# Designing a minibinder for a Rieske domain-containing protein

The binder covers a surface of strands and loops on a Rieske domain-containing protein from Pseudonocardiaceae. This surface is rich in aspartate and glutamate, with a tryptophan toward one end and a leucine and a methionine toward the other.

Target sequence: MTAETDGTWQSAGRADDVWEGEASFLRLGDGTAVLLVNTGGTVKAFRGLCPHQGNTLDDADFDGEIITCLAHMWEFDAGTGAGVNPTTTCLPEYPSEIRDGELYVRTPVSASQKASVE

The binder has 68 residues and meets the target with two helices.

Starting sequence: NREIKRRYSRRDRRAKRAVRNFLRRVVEEMEARGASEEEIEREVRAIYREFKAQFEELKREFEALLAQ

Every structure and binding verdict here comes from computation, not measurement. Each design is made from, and compared with, the parent sequence, meaning the best so far. Replacements are always in the binder.

1. Problem: Is the R20→Y + E41→M design predicted to bind the target more strongly? Solution: No, it is predicted to bind far more weakly. In the parent, R20 on helix 1 forms salt bridges with target D63 and E75, while E41 on helix 2 touches target A71. The new design cannot be placed reliably. Losing a positive charge beside two acids is a plausible cause, but neither replacement is tested alone.

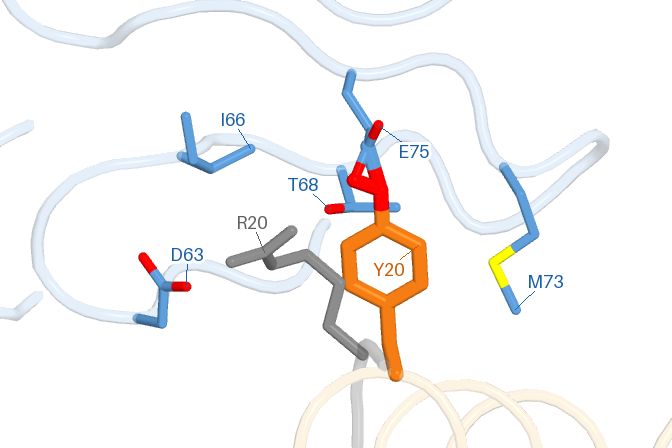
R20→Y near target D63, I66 and E75, with the old side chain gray, the new one orange and target residues blue. Each close-up shows one of several predicted models, with close polar atoms joined by dashes; the text counts only contacts that most of the models share.

2. Problem: Is R24→L likely to gain or lose affinity for the target? Solution: It is predicted to gain affinity. On helix 1, arginine's salt bridge to target E75 gives way to leucine resting against target M73. Covering a nonpolar methionine may be worth more here than an ion pair that competes with water. R24→L is carried forward.

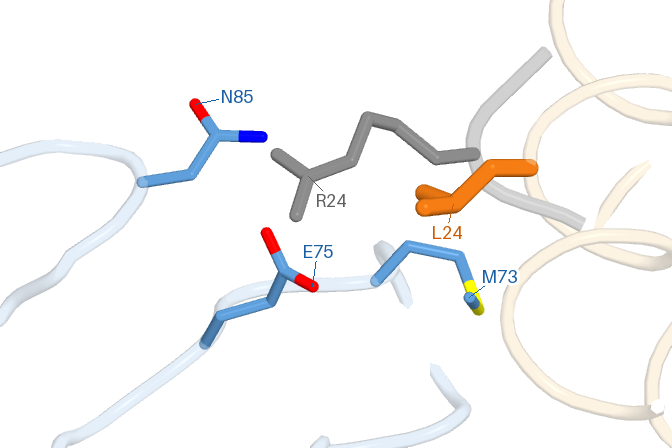
R24→L with target M73, E75 and N85.

3. Problem: True or false: R45→K + F62→Y would outperform the parent sequence in binding? Solution: True, it is predicted to do so. Both positions lie on helix 2. K45 keeps arginine's contact with target L70 but lacks its salt bridge to target D59, and Y62 lies against target W19 as phenylalanine does. These contacts do not explain the gain. Both replacements join the parent sequence.

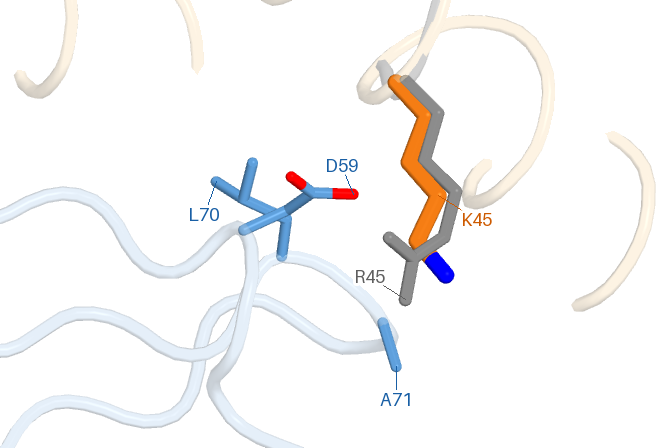
R45→K with target D59, L70 and A71.

4. Problem: Tighter or looser binding after E37→D? Solution: Much looser, by prediction. E37 on helix 2 only grazes target H72. The shorter aspartate sits against that histidine, makes a backbone hydrogen bond to it and also hydrogen-bonds to target Q53. The contacts leave the loss unexplained: a busier interface need not be a better one.

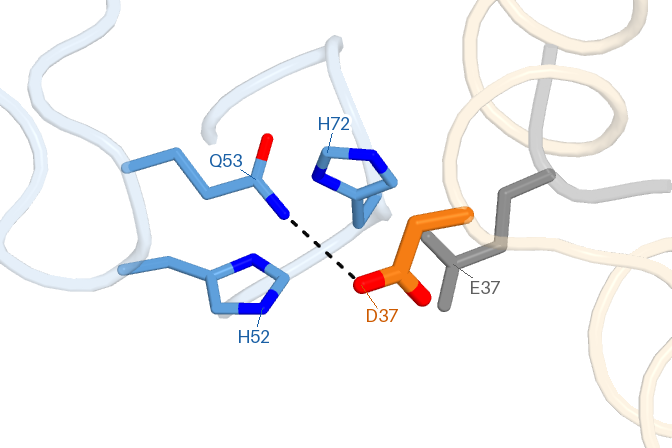
E37→D with target H52, Q53 and H72.

5. Problem: What does E37→D + K52→R do to binding? Solution: It impairs predicted binding. D37 again engages target Q53 and H72, while position 52 on helix 2 goes from a salt bridge with target D59 to a glancing contact. Elsewhere, binder V27 and V44 reach target M73, and helix 1 loses contacts with target G21 and F62. The decline is smaller than with E37→D alone, perhaps because of the added methionine packing.

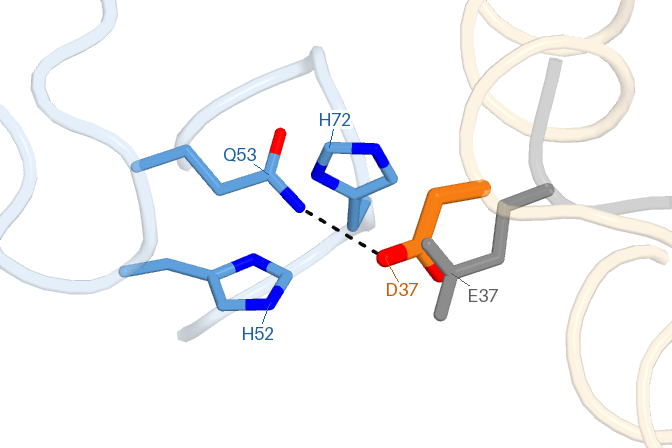
E37→D beside target H52, Q53 and H72.

6. Problem: If you try S9→D + Y48→W, what outcome do you anticipate? Solution: A large decline in predicted binding. S9 on helix 1 hydrogen-bonds to the backbone of target E20, whereas aspartate finds no lasting partner, possibly through charge repulsion. On helix 2, W48 still touches target D61 and L70 but lacks tyrosine's hydrogen bond to D61. The binder shifts, and its Y8 leaves target W19 and E22.

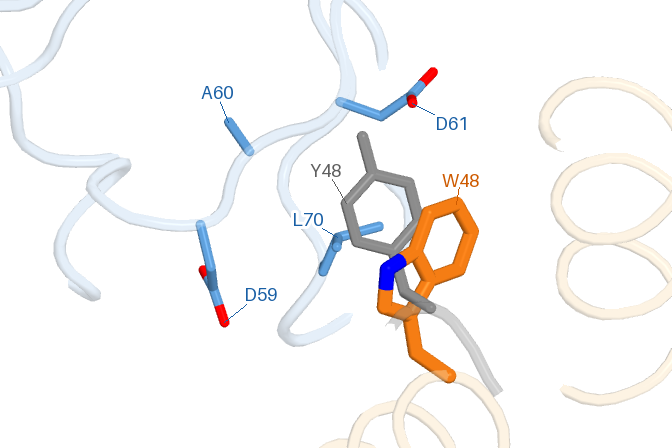
Y48→W with target D59, D61 and L70.

7. Problem: Is the L66→A design predicted to bind more strongly? Solution: No, it is expected to bind more weakly. L66, near the end of helix 2, leans on target W19, and alanine does not hold that contact. A new salt bridge from binder R13 to target E20 apparently fails to make up for the lost nonpolar cover.

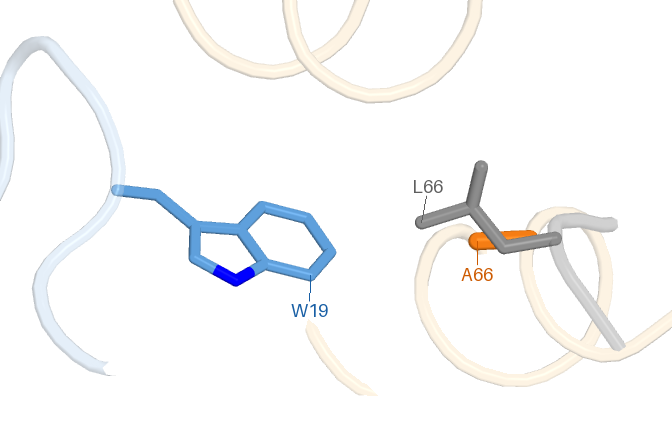
L66→A with target W19.

8. Problem: Is Y8→W + K59→E likely to gain or lose affinity? Solution: It is predicted to lose a great deal. In the parent, Y8 on helix 1 and K59 on helix 2 both touch target W19 and hold target E22, by a hydrogen bond and a salt bridge respectively. The new design has no dependable placement. Setting an acid against target E22 probably hurts, though the bulkier ring may contribute.

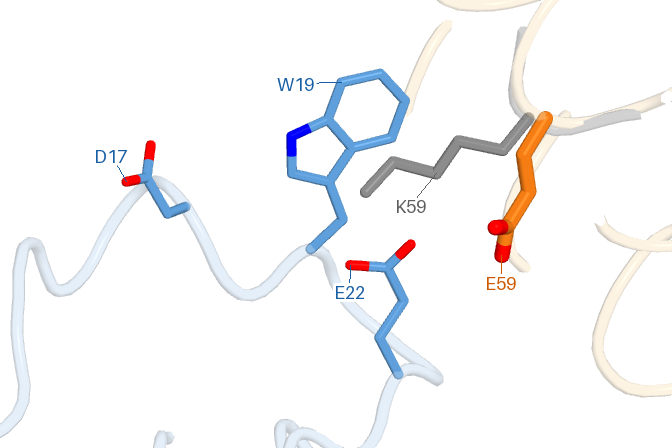
K59→E laid onto the parent's pose, with target D17, W19 and E22.

9. Problem: True or false: S9→H + L24→K + E41→R would outperform the parent sequence? Solution: False, it is predicted to underperform badly. H9 keeps serine's contacts with target E20. K24 trades packing against target M73 and E75 for a salt bridge to E75, and R41 merely brushes target A71 and H72, where glutamate rests on A71. Binder Y8 also loses its hydrogen bond to target E22. The result fits a nonpolar preference at position 24 without isolating it.

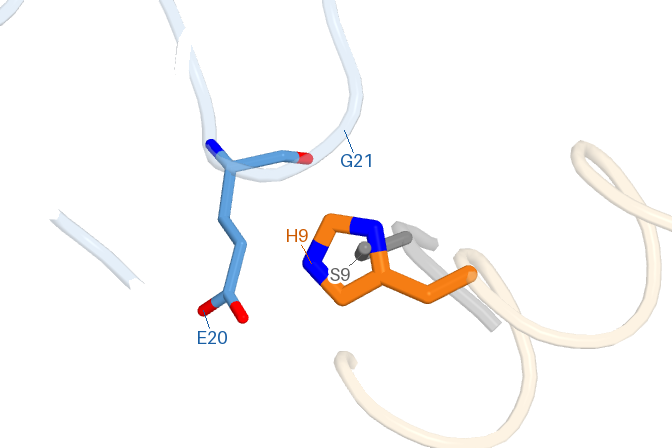
S9→H with target E20 and G21.

10. Problem: Tighter or looser binding after K52→R? Solution: Looser, as modelled. Lysine forms a salt bridge with target D59, while arginine only skims target D59 and L70. The charge is the same, so the broader shape of arginine's tip may be the difficulty.

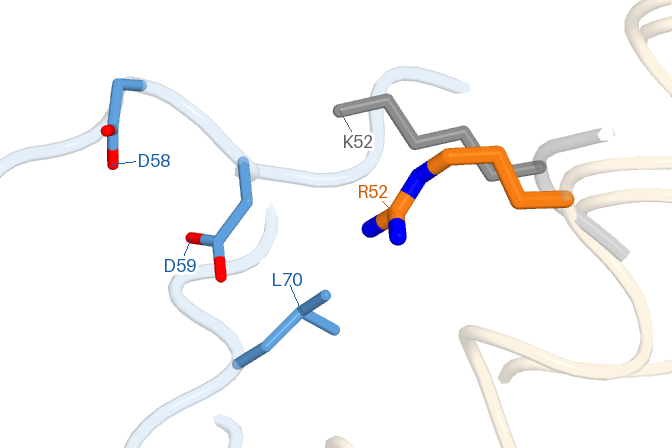
K52→R with target D58, D59 and L70.

11. Problem: What does K59→E + E63→T do to binding? Solution: It severely impairs predicted binding. The parent's K59 and E63 flank target W19 from helix 2, with K59 also paired to target E22. No trustworthy arrangement emerges for the new design. Both designs containing K59→E fare this way, which points to the charge reversal, although it is never tested alone.

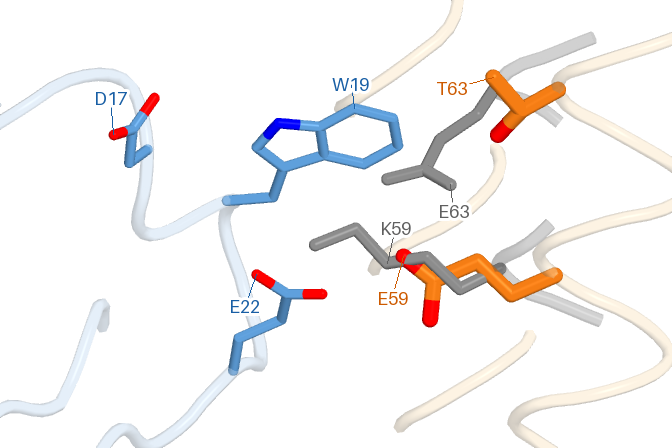
K59→E + E63→T laid onto the parent's pose, with target D17, W19 and E22.

12. Problem: What would you anticipate from K5→R + R20→Q? Solution: A steep decline in predicted binding. In the parent, K5 on helix 1 touches target W19, and R20 bridges target D63 and E75. The new design's position on the target is uncertain. As in design 1, position 20 loses its positive charge, a likely cause, though K5→R may share the blame.

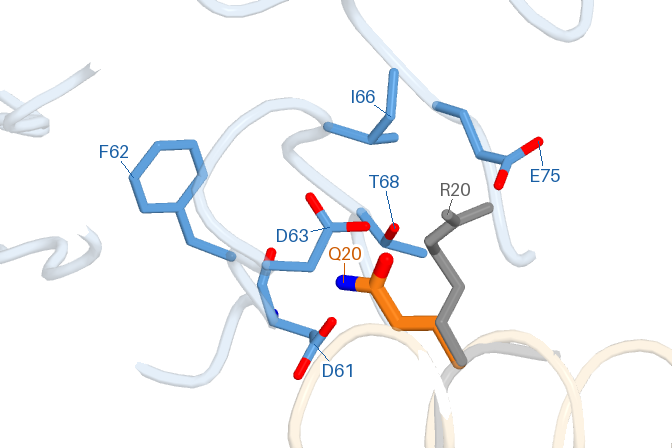
R20→Q laid onto the parent's pose, with target D63, I66 and E75.

13. Problem: Is the K16→R + E63→D design predicted to bind more strongly? Solution: No, its computed binding is weaker. On helix 1, K16 touches target F62 and D63; arginine keeps the D63 contact and forms a salt bridge with target D61. However, the shortened side chain at binder position 63 scarcely reaches target W19, and binder Y8 loses its hydrogen bond to target E22. Losses around the tryptophan may outweigh the new ion pair.

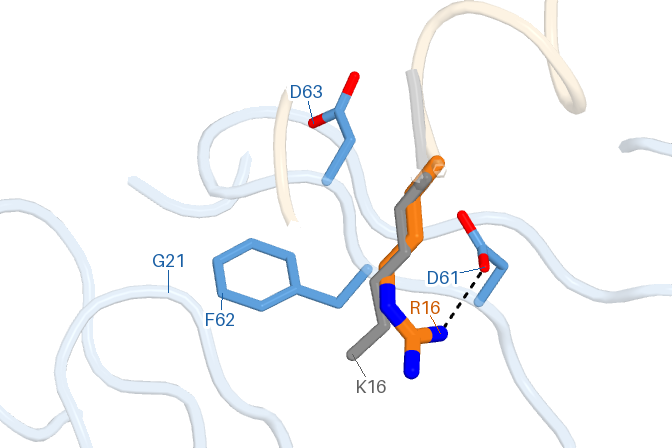
K16→R with target D61, F62 and D63.

14. Problem: Is R20→K + L23→A + E41→T likely to gain or lose affinity? Solution: It is predicted to gain affinity. K20 gives up target D63 and I66 but keeps the salt bridge to target E75 and hydrogen-bonds to target T68. A23 on helix 1 loses leucine's contact with target M73. T41 stays against target A71 and adds a hydrogen bond to its backbone, while binder K45 now pairs with target D59. The new polar contacts plausibly help, but no single replacement can be credited. All three are carried forward.

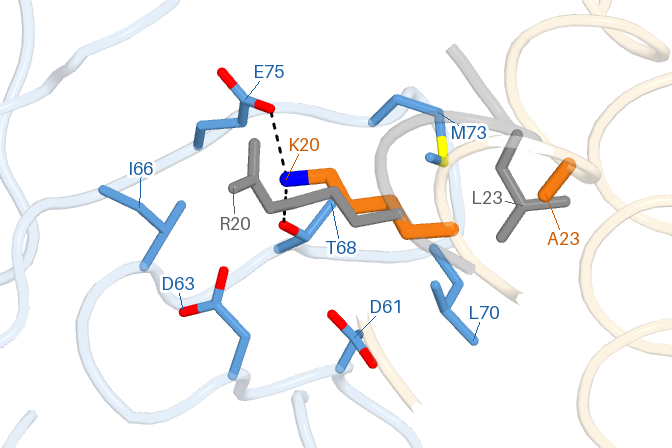
R20→K + L23→A with target D63, T68, M73 and E75.

15. Problem: True or false: V27→Y would outperform the parent sequence? Solution: False, it is predicted to underperform. V27 on helix 1 hardly reaches target M73, whereas tyrosine lies against it. The added contact does not account for the decline; the large ring may simply fit poorly here.

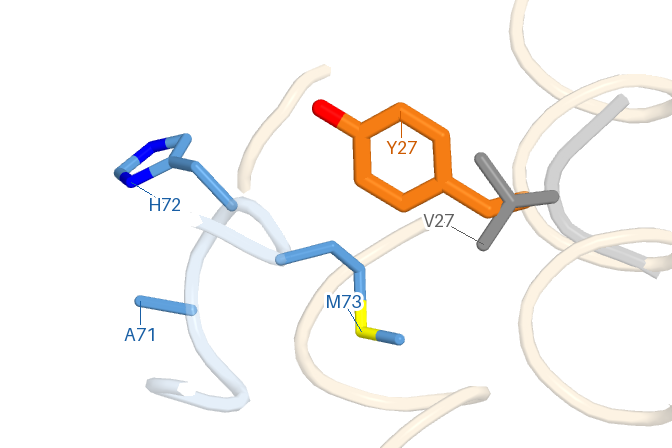
V27→Y with target A71, H72 and M73.

16. Problem: Tighter or looser binding after V27→Y + K52→R + L58→F? Solution: Far looser, by prediction. Y27 again meets target M73. R52 touches target D59, although K52 has no stable partner in this parent, and position 58 on helix 2 makes no lasting target contact as either residue. V27→Y and K52→R are each unfavorable alone, so their costs may combine; the share of L58→F is unknown.

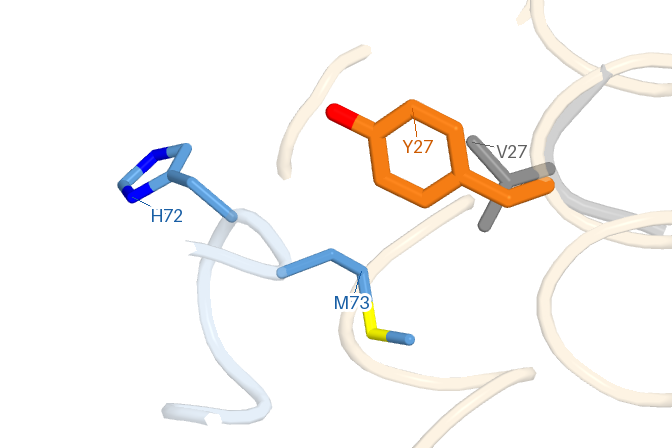
V27→Y beside target H72 and M73.

17. Problem: What does Y8→W + K16→E + E37→P do to binding? Solution: It impairs modelled binding. W8 stays on target W19 but lacks tyrosine's packing and hydrogen bond with target E22. E16 loses lysine's faint contacts with target G21, D61 and F62, while P37 remains against target H72 and adds a backbone hydrogen bond. The lost hydroxyl and an extra acid facing an acidic surface are both reasonable suspects.

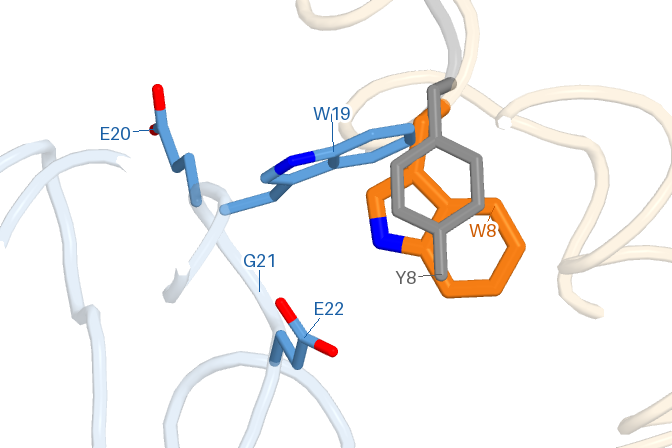
Y8→W with target W19, E20 and E22.

18. Problem: If you try K5→W + S9→A + K16→R, what do you anticipate? Solution: A large decline in predicted binding. Position 5 moves from target W19 to target E20, A9 loses serine's hydrogen bond to that glutamate's backbone, and binder Y8 comes away from target W19 and E22. R16 turns a faint contact with target D61 into a salt bridge, which seemingly cannot offset the disruption at the start of helix 1.

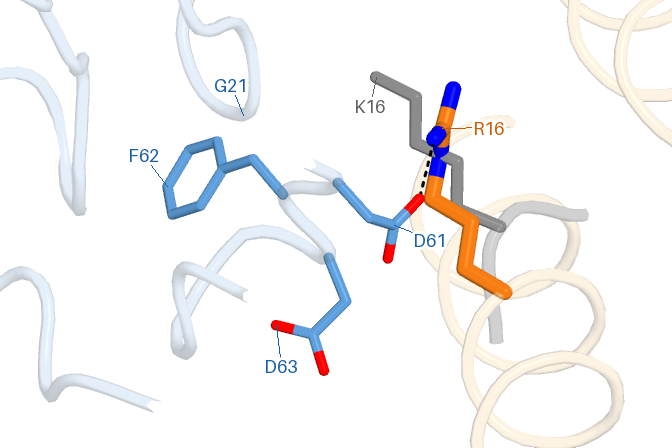
K16→R with target G21, D61, F62 and D63.

19. Problem: Is the K5→H + R13→G design predicted to bind more strongly? Solution: Yes, its computed binding is stronger. H5 takes over lysine's contact with target W19. On helix 1, R13 rests on target D63, which glycine only grazes, and binder K16 now settles against target D61 and D63 and hydrogen-bonds to the backbone of target F62. Removing arginine may make room for that lysine, and histidine's ring may suit the tryptophan, but the effects are not separated. Both replacements are kept.

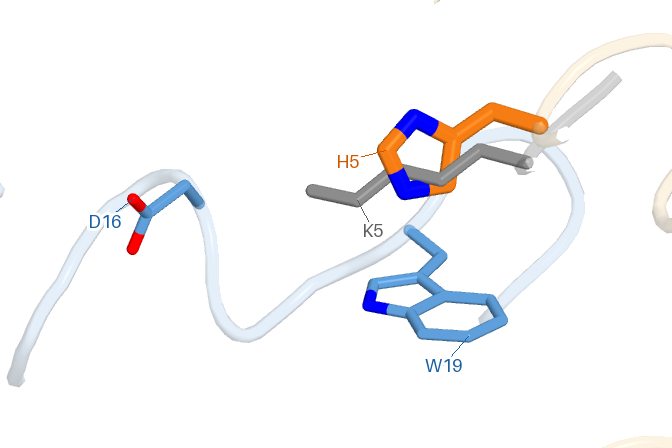
K5→H with target D16 and W19.

Design 19 is the best overall, with a confidently modelled interface and far better predicted binding than the start. It carries K5→H + R13→G + R20→K + L23→A + R24→L + E41→T + R45→K + F62→Y.

Final sequence: NREIHRRYSRRDGRAKRAVKNFALRVVEEMEARGASEEEITREVKAIYREFKAQFEELKREYEALLAQ

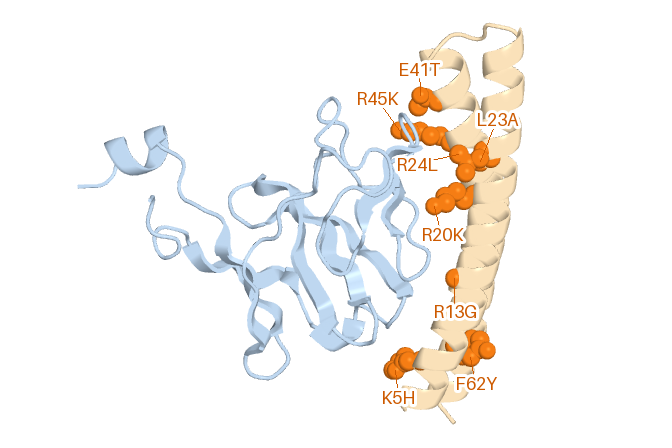
The final complex, with the target pale blue, the binder pale orange and side chains that differ from the start as orange spheres.

The predictions favor a binder that surrounds target W19 from both helices, using H5, Y8, K59, Y62, E63 and L66. Rings and long side chains suit this cluster. The binder's Y8 hydroxyl and K59 charge also hold target E22, and its small polar S9 sits against target E20.

Across the acidic middle of the site, the predictions favor positive side chains: binder K16 and R17 near target D63, K20 reaching target T68 and E75, and K45 paired with target D59. The nonpolar patch is best met by binder L24 on target M73 and by V44 and Y48 on target L70, with binder T41 offering a hydrogen bond to the backbone of target A71.

Single replacements argue against shortening binder L66 to alanine, and against arginine at 24 or 52, tyrosine at 27 and aspartate at 37. Combined replacements suggest, less firmly, avoiding acids at binder positions 9, 16 and 59, a neutral residue at 20, and anything that pulls Y8 away from target W19 and E22.